Biochemist: The target is a group 1 truncated hemoglobin from Shimazuella: MEDESIYDSFGGEKTIAAIVHEFHHLLVTDEKLAHYFQDVNLNHLRIGQMTLLIIYLFGGPNRYHGKNMREIHKGLYISSEAYERAVTHFKKAMKKYNTPIRLMAKVEALLRGVKPHIVMK

The starting nanobody, numbered sequentially, is: QVQLVESGGGLVQPGGSLRLSCVASGFTSSDSIDNWFRQAPGKEREFVAGVLSHFDSIYYADSVKGRFTVSRDDAKNTVYLQMNSLKPEDTGVYYCKRLELKRFRELWGQGTQVTVSS

Predicted complex (target, then binder):
């Protein structure tokens, strides 16, 4: 129990994939964030890649073979404000799928650790 | 229990160099996010540099970019911070933090003092 990864706490990838699908929807419909997602023909691929990355970050299997975190966000100049909006959307997605408060807190701590690797430069 | 131990701090003149080490004292996973923070007297702790190992993602705060280099030696369970061209404003206690992904465990060191003064 105390050694359980976030991935195991969600019971594997099914719920995580559903949360990521909702997260992506919230991102692309947010007026302040939509410009990061201009090529709608990439939505399916983008959701798939996000899911694999998040599964790994949650301590699950590493099946991601795409660009590294820096390369994915290179040239986007994501502000701290934009990052925090994205975190809010991820929390909304987790709430939609009845994620326990304690598990949501773990995800927020993870996202705080990742933030410096995504936000500008 | 696993603890992180920083070492390599000390007193150095402006323009000097120091290399900090952060060593895990027990078993820990290399699937981790490893960040360095620092805290000057009377100020809040601030991010300095970090590495996300499996994505070759390395990031530096603007105030240290070009002067500091972070690296990892997974065989030794050690994260390094090479600090060059040190300035008085780099003075503070430097902390390493590791977030293990698979176990979801946050580990903090107790800090090492870096003092830059003439």
């Amino acid at each position: 129990m105390e050694d359980e990864s976030i991935y195991d706490s969600f019971g594997g990838e099914k719920t995580i994939a559903a949360i990521v699908h909702e997260f992506h929807h919230l991102l692309v419909t947010d007026e302040k964030l939509a410009h990061y997602f201009q090529d709608v023909n990439l939505n399916h691929l983008r959701i798939g890649q996000m899911t694999l990355l998040i599964i790994y970050l949650f301590g699950g299997p590493n099946r991601y073979h795409g660009k590294n975190m820096r390369e994915i966000h290179k040239g986007l100049y994501i502000s701290s404000e934009a990052y925090e909006r994205a975190v809010t959307h991820f929390k909304k997605a987790m709430k939609k799928y009845n994620t326990p408060i304690r598990l949501m807190a773990k995800v927020e701590a993870l996202l705080r650790g990742v933030k410096p690797h995504i936000v500008m430069k | 229990q696993v603890q992180l131990v920083e070492s390599g701090g000390g007193l150095v003149q402006p323009g000097g160099s120091l290399r900090l080490s952060c060593v895990a004292s027990g078993f820990t996973s290399s699937d981790s996010i490893d960040n360095w923070f620092r805290q000057a007297p009377g100020k809040e702790r601030e991010f300095v540099a970090g590495v996300l190992s499996h994505f070759d993602s390395i990031y530096y705060a603007d105030s240290v970019k070009g002067r500091f280099t972070v690296s990892r030696d997974d065989a030794k369970n050690t994260v390094y911070l090479q600090m060059n061209s040190l300035k008085p404003e780099d003075t503070g206690v430097y902390y390493c933090k590791r977030l293990e992904l698979k176990r979801f465990r946050e580990l903090w060191g107790q800090g090492t003092q870096v003092t830059v003064s003439s």

Structural biologist: All structures and binding effects here are predictions, with no measurement behind them.

Biochemist: What is your best estimate of how S57R affects binding?

Structural biologist: It weakens binding, by this estimate. Binder Ser57, in CDR2, hydrogen-bonds to target His117 through both backbone and side chain. With arginine there is no reliable pose, so any explanation is tentative.

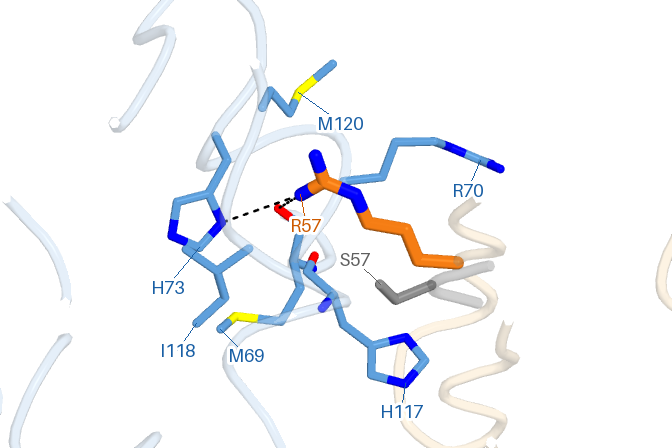
S57R near target Met69, Arg70 and His117, with the old side chain gray, the new orange and target residues blue. The close-ups each come from a single predicted structure, whose polar contacts are dashed; the text counts only contacts that most of the models share.

Biochemist: Does D31Y compromise recognition?

Structural biologist: Yes, predicted recognition suffers. Asp31 in CDR1 rests against target Tyr56 and hydrogen-bonds to it. A bulky ring may not reproduce that pairing, though this mutant's placement is uncertain.

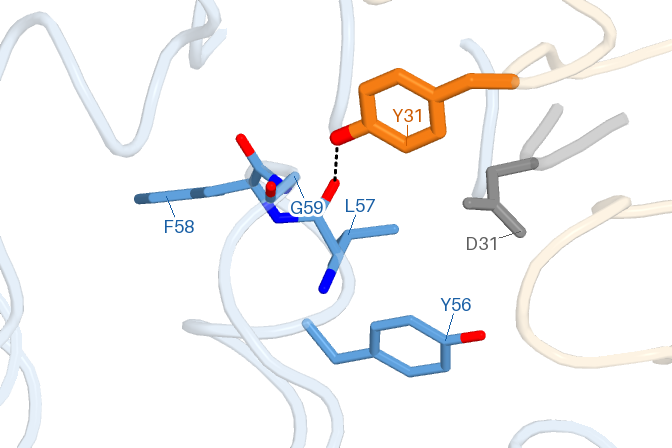
D31Y beside target Tyr56 and Leu57.

Biochemist: Does I33V bind more poorly, as my colleague thinks?

Structural biologist: Yes, the prediction agrees. Ile33 in CDR1 lies against target Gly113, where the missing side chain lets a neighbor approach the helix closely. Valine may fall short, but it yields no dependable pose.

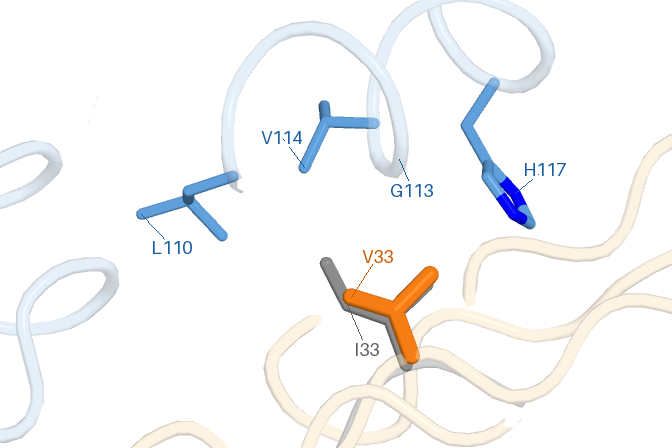
I33V near target Gly113 and Val114.

Biochemist: Does L52I/H54G bind more tightly than the incumbent?

Structural biologist: Yes, far more tightly in the model, and it takes over. In CDR2, Leu52 touches target Leu57, Met69 and His117, while isoleucine keeps only His117. His54 gives up packing and hydrogen bonding with target Tyr56, and the glycine backbone bonds to target Asn62.

Binder Ser53 now hydrogen-bonds to Tyr56, and binder Asn35 to the target's Gly113 backbone, while binder Phe55 and Ser57 lose backbone bonds. Glycine's flexibility may let the loop resettle, but neither change can be credited alone.

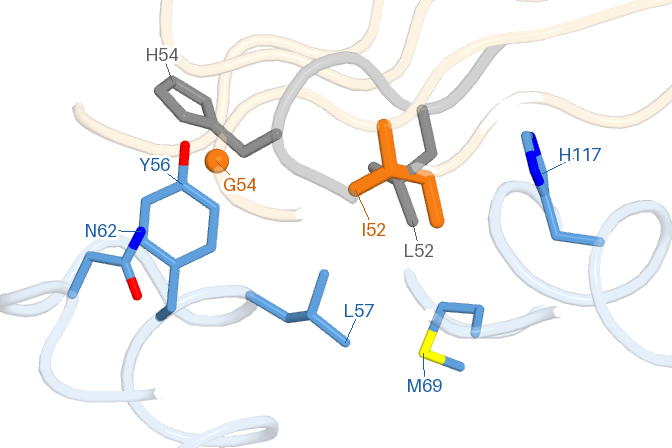
L52I/H54G among target Tyr56, Asn62 and His117.

Biochemist: Would you expect N35V to strengthen, weaken or preserve binding?

Structural biologist: I expect it to weaken binding greatly. Asn35 in CDR1 hydrogen-bonds to target His117 and the Gly113 backbone. Valine's side chain can do neither, which probably matters, although no convincing complex emerges.

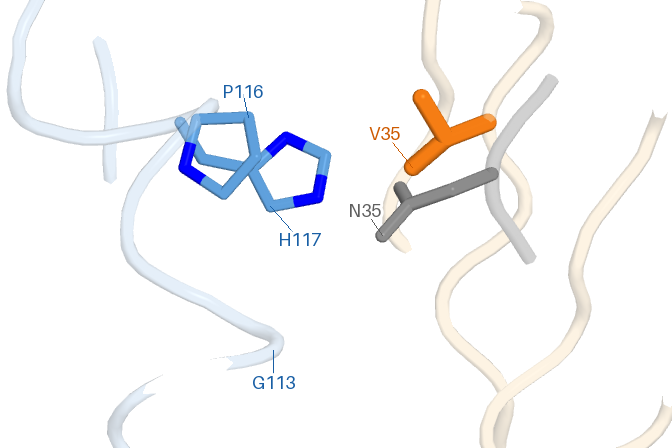
N35V facing target Gly113 and His117.

Biochemist: Is recognition compromised by I52Q?

Structural biologist: Yes, severely, the model suggests. Binder Ile52 presents a compact, nonpolar surface to target His117. Flexible, polar glutamine may suit that spot badly, but its pose is unreliable.

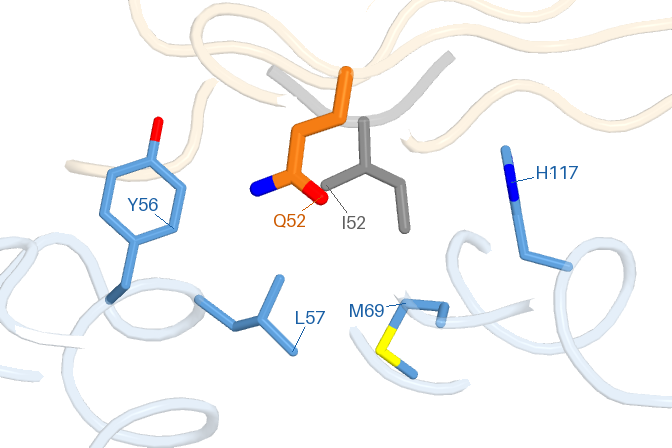
I52Q laid onto the earlier design's pose, near target Met69 and His117.

Biochemist: My colleague suspects I52L/I58L binds worse than the incumbent. Is that so?

Structural biologist: Yes, much worse by prediction. In CDR2, Ile52 contacts target His117 and Ile58 only grazes target Arg70. The mutant cannot be placed with confidence, and the two effects cannot be separated.

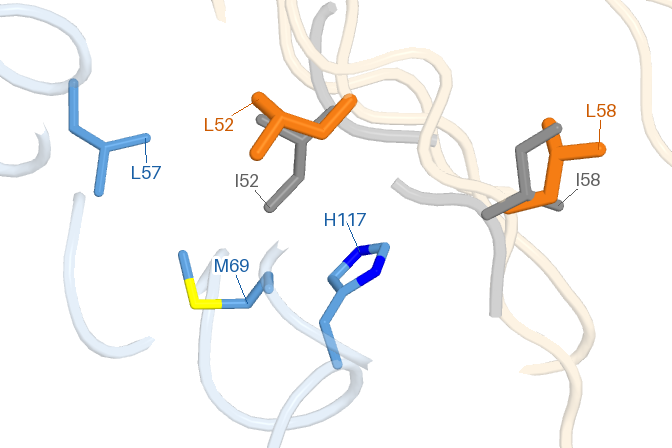
I52L/I58L with target Leu57, Met69 and His117.

Biochemist: Is binding tighter with F55L?

Structural biologist: Yes, computed binding is tighter, making this the incumbent. Phe55 in CDR2 touches target Leu53, Tyr56, Leu57, Tyr64, Asn68 and Met69. Leucine lets go of Tyr64 and Asn68, and binder Ser53 loses its side-chain bond to Tyr56. Perhaps leucine fits the remaining hydrophobic patch more comfortably than a rigid ring.

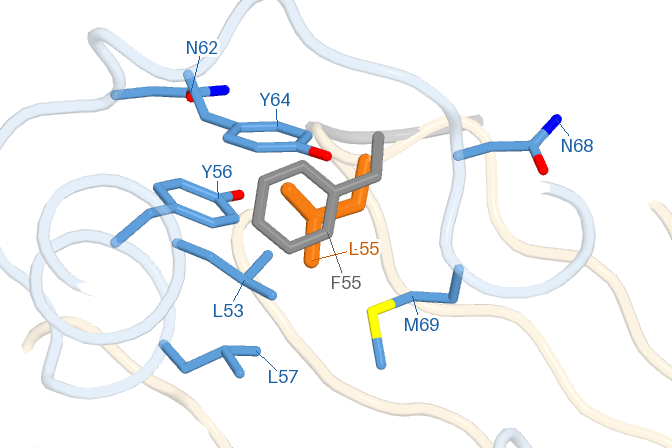
F55L among target Leu53, Tyr56, Leu57 and Met69.

Biochemist: How do you estimate I52L on its own?

Structural biologist: Binding weakens, by this estimate. Binder residue 52 trades contact with target His117 for target Leu57. Since glutamine also fares badly, isoleucine's branching near the backbone may matter beyond simple hydrophobicity.

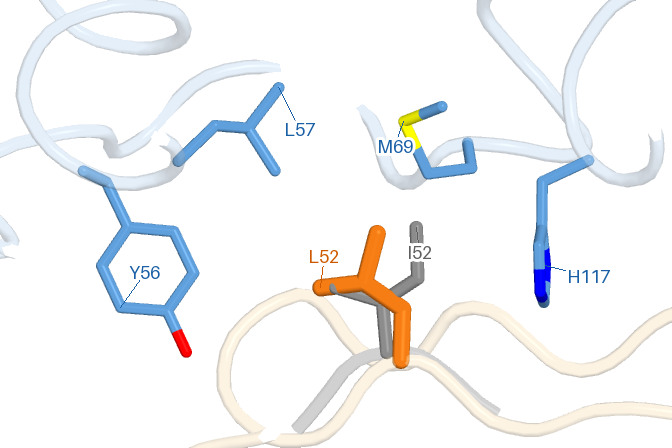
I52L near target Leu57 and His117.

Biochemist: Does D56Q harm recognition?

Structural biologist: No, modelled recognition is about the same, so the incumbent stays. Asp56 in CDR2 makes a backbone hydrogen bond to target Asn68, which glutamine merely brushes. Neither that bond nor the charge seems essential.

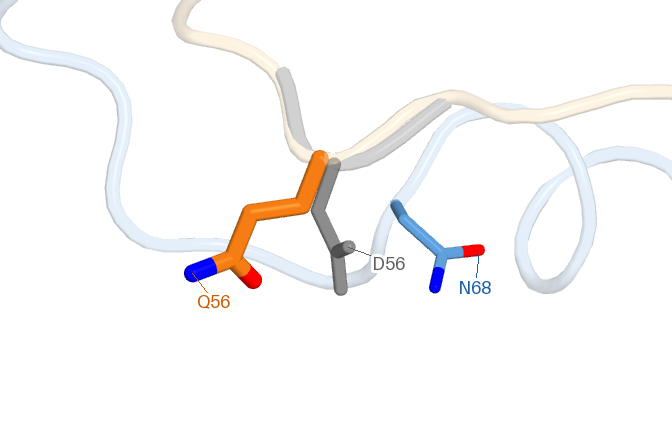
D56Q next to target Asn68.

Biochemist: Is my colleague right that S57R on the current incumbent binds more poorly?

Structural biologist: Yes, far more poorly, as predicted. Binder Ser57 touches target Met69 and hydrogen-bonds to His117, whereas arginine lies against target Asn68. Binder Leu55 also loses target Leu57, and binder Asp56 its bond to Asn68. A positive charge may be unwelcome near target Arg70.

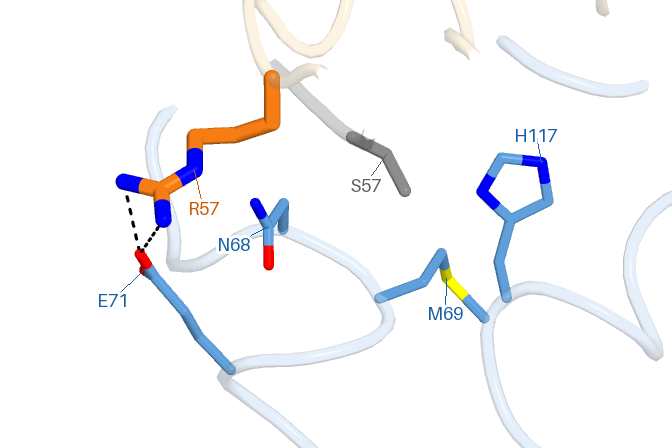
S57R with target Asn68, Met69 and His117.

Biochemist: Does F104R bind more tightly?

Structural biologist: No, predicted binding is much weaker. Phe104 in CDR3 sits against target Ile6 and Lys106. Arginine keeps both and adds a hydrogen bond to the Lys106 backbone, but binder Lys102 loses its bonds to the target's Gly59 and Gly60 backbone. A cation presumably sits poorly between a hydrophobic residue and a lysine.

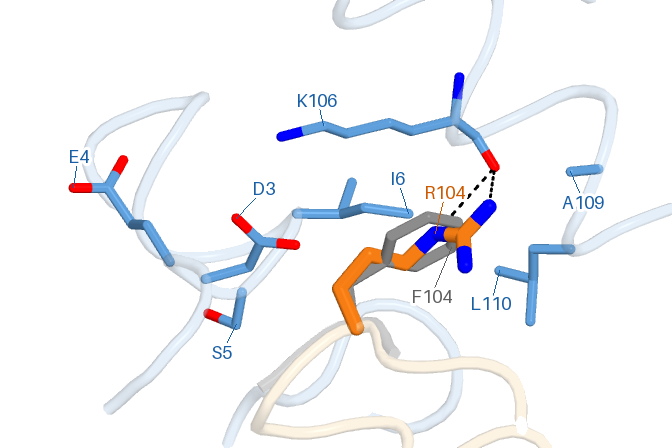
F104R beside target Ile6 and Lys106.

Biochemist: What is your estimate for L99I?

Structural biologist: It strengthens binding, by this estimate, and is carried forward. Either side chain at this CDR3 position leans on target Leu110, so the contacts do not explain the gain.

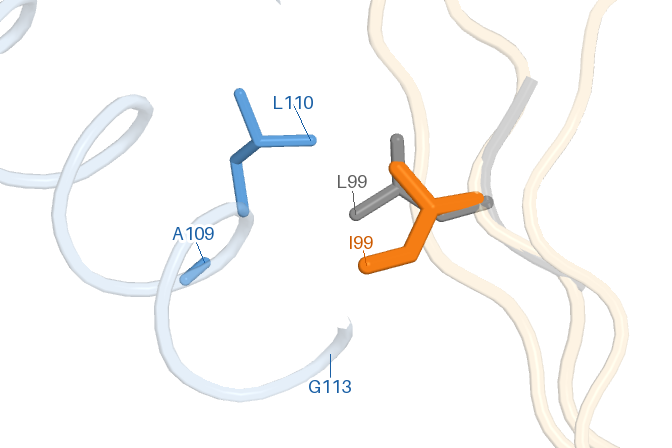
L99I near target Leu110.

Biochemist: Does S57Q impair recognition?

Structural biologist: No, predicted recognition hardly shifts, and serine stays. Glutamine replaces serine's hydrogen bond to target His117 with packing, keeps Met69, and bonds to the target backbone at Met69 and Arg70. Binder Leu55 loses target Leu57, so gains and losses may cancel.

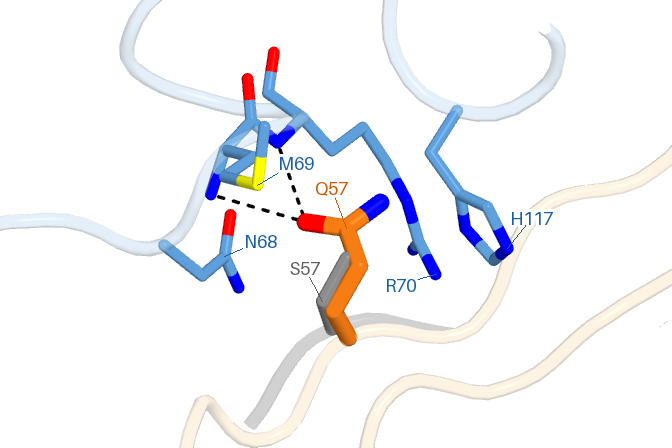
S57Q with target Met69, Arg70 and His117.

Biochemist: My colleague expects poorer binding from S57N/R103Y. Do you?

Structural biologist: Yes, the model has it weaker. Asparagine keeps serine's contacts and adds bonds to the target backbone at Met69 and Arg70. In CDR3, tyrosine touches target Glu2 and Asp3 but forfeits Arg103's salt bridge to Asp3. Binder Lys102 loses target Gly59, and binder Leu55 loses target Leu57. The missing salt bridge is a plausible cause, but neither change is isolated.

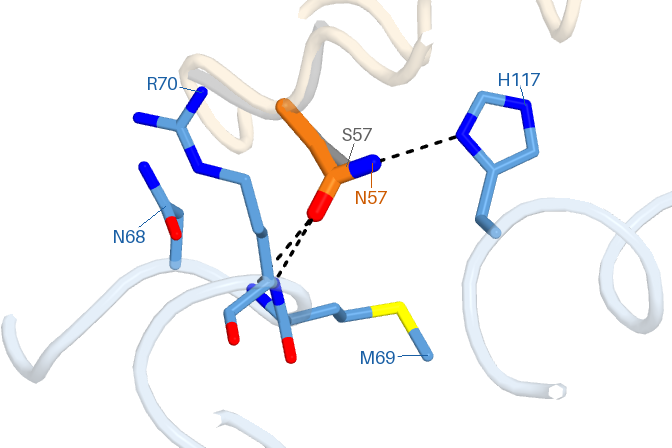
S57N near target Met69, Arg70 and His117.

Biochemist: Does S57W bind more tightly than the incumbent?

Structural biologist: No, computed binding is essentially unchanged, and the incumbent holds. Tryptophan abandons the His117 bond and covers target Leu53, Asn68 and Met69. Binder Leu55 loses target Leu57 and Met69, and binder Asp56 its bond to Asn68. Bulk alone therefore seems not to be arginine's problem here.

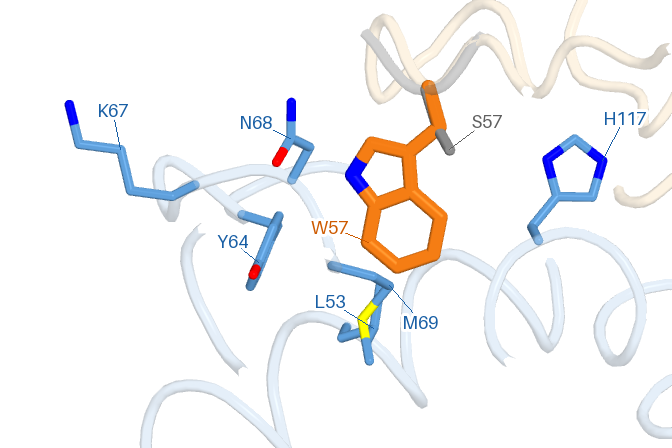
S57W among target Leu53, Asn68 and Met69.

Biochemist: Would Y59Q strengthen, weaken or preserve binding?

Structural biologist: It strengthens predicted binding and becomes the incumbent. Tyr59 in CDR2 touches target Arg70, Pro116 and His117. Glutamine retains only His117, and binder Asp56 loses its bond to target Asn68. These losses leave the improvement unexplained.

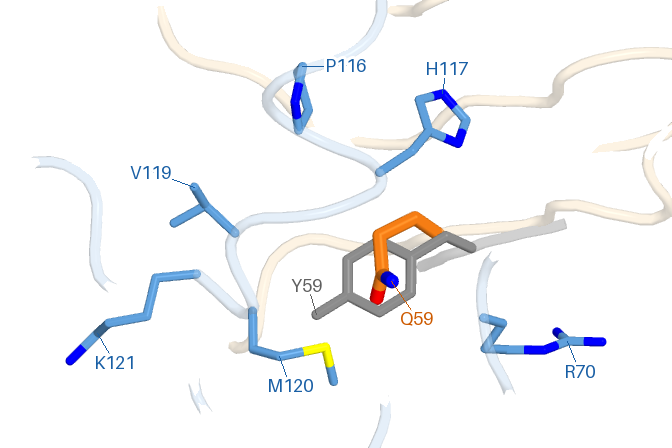
Y59Q near target Arg70, Pro116 and His117.

Biochemist: Which design is best overall?

Structural biologist: The one carrying L52I/H54G/F55L/Y59Q/L99I, predicted to bind far better than the start, with a confidently modelled interface: QVQLVESGGGLVQPGGSLRLSCVASGFTSSDSIDNWFRQAPGKEREFVAGVISGLDSIQYADSVKGRFTVSRDDAKNTVYLQMNSLKPEDTGVYYCKRIELKRFRELWGQGTQVTVSS

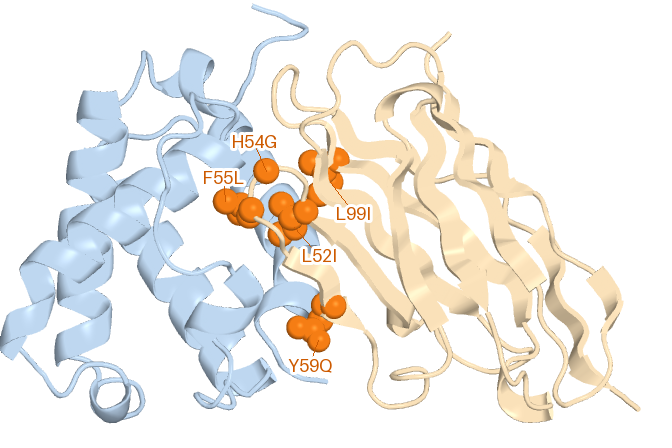
The final complex, with the target pale blue, the binder pale orange and side chains that differ from the start as orange spheres.

Biochemist: What does this target want from a binder?

Structural biologist: Around target His117, the predictions favor binder Asn35 for hydrogen bonding, isoleucine at 52 and glutamine at 59. They favor leucine at binder position 55 against the hydrophobic patch of target Leu53, Tyr56, Leu57 and Met69, alongside Gly54, which arrives only together with Ile52. Binder Asp31 pairs with target Tyr56, and binder Ile33 and Ile99 meet target Gly113 and Leu110.

In CDR3, the preferred model has aromatic Phe104 against target Ile6 and Lys106, Arg103 opposite target Asp3, and Lys102 bonding to target backbone. Binder position 56 tolerates glutamine, and 57 glutamine or tryptophan. The predictions argue against arginine at 57 or 104, valine at 33 or 35, tyrosine at 31, and leucine or glutamine at 52, and they do not reward extra contacts for their own sake.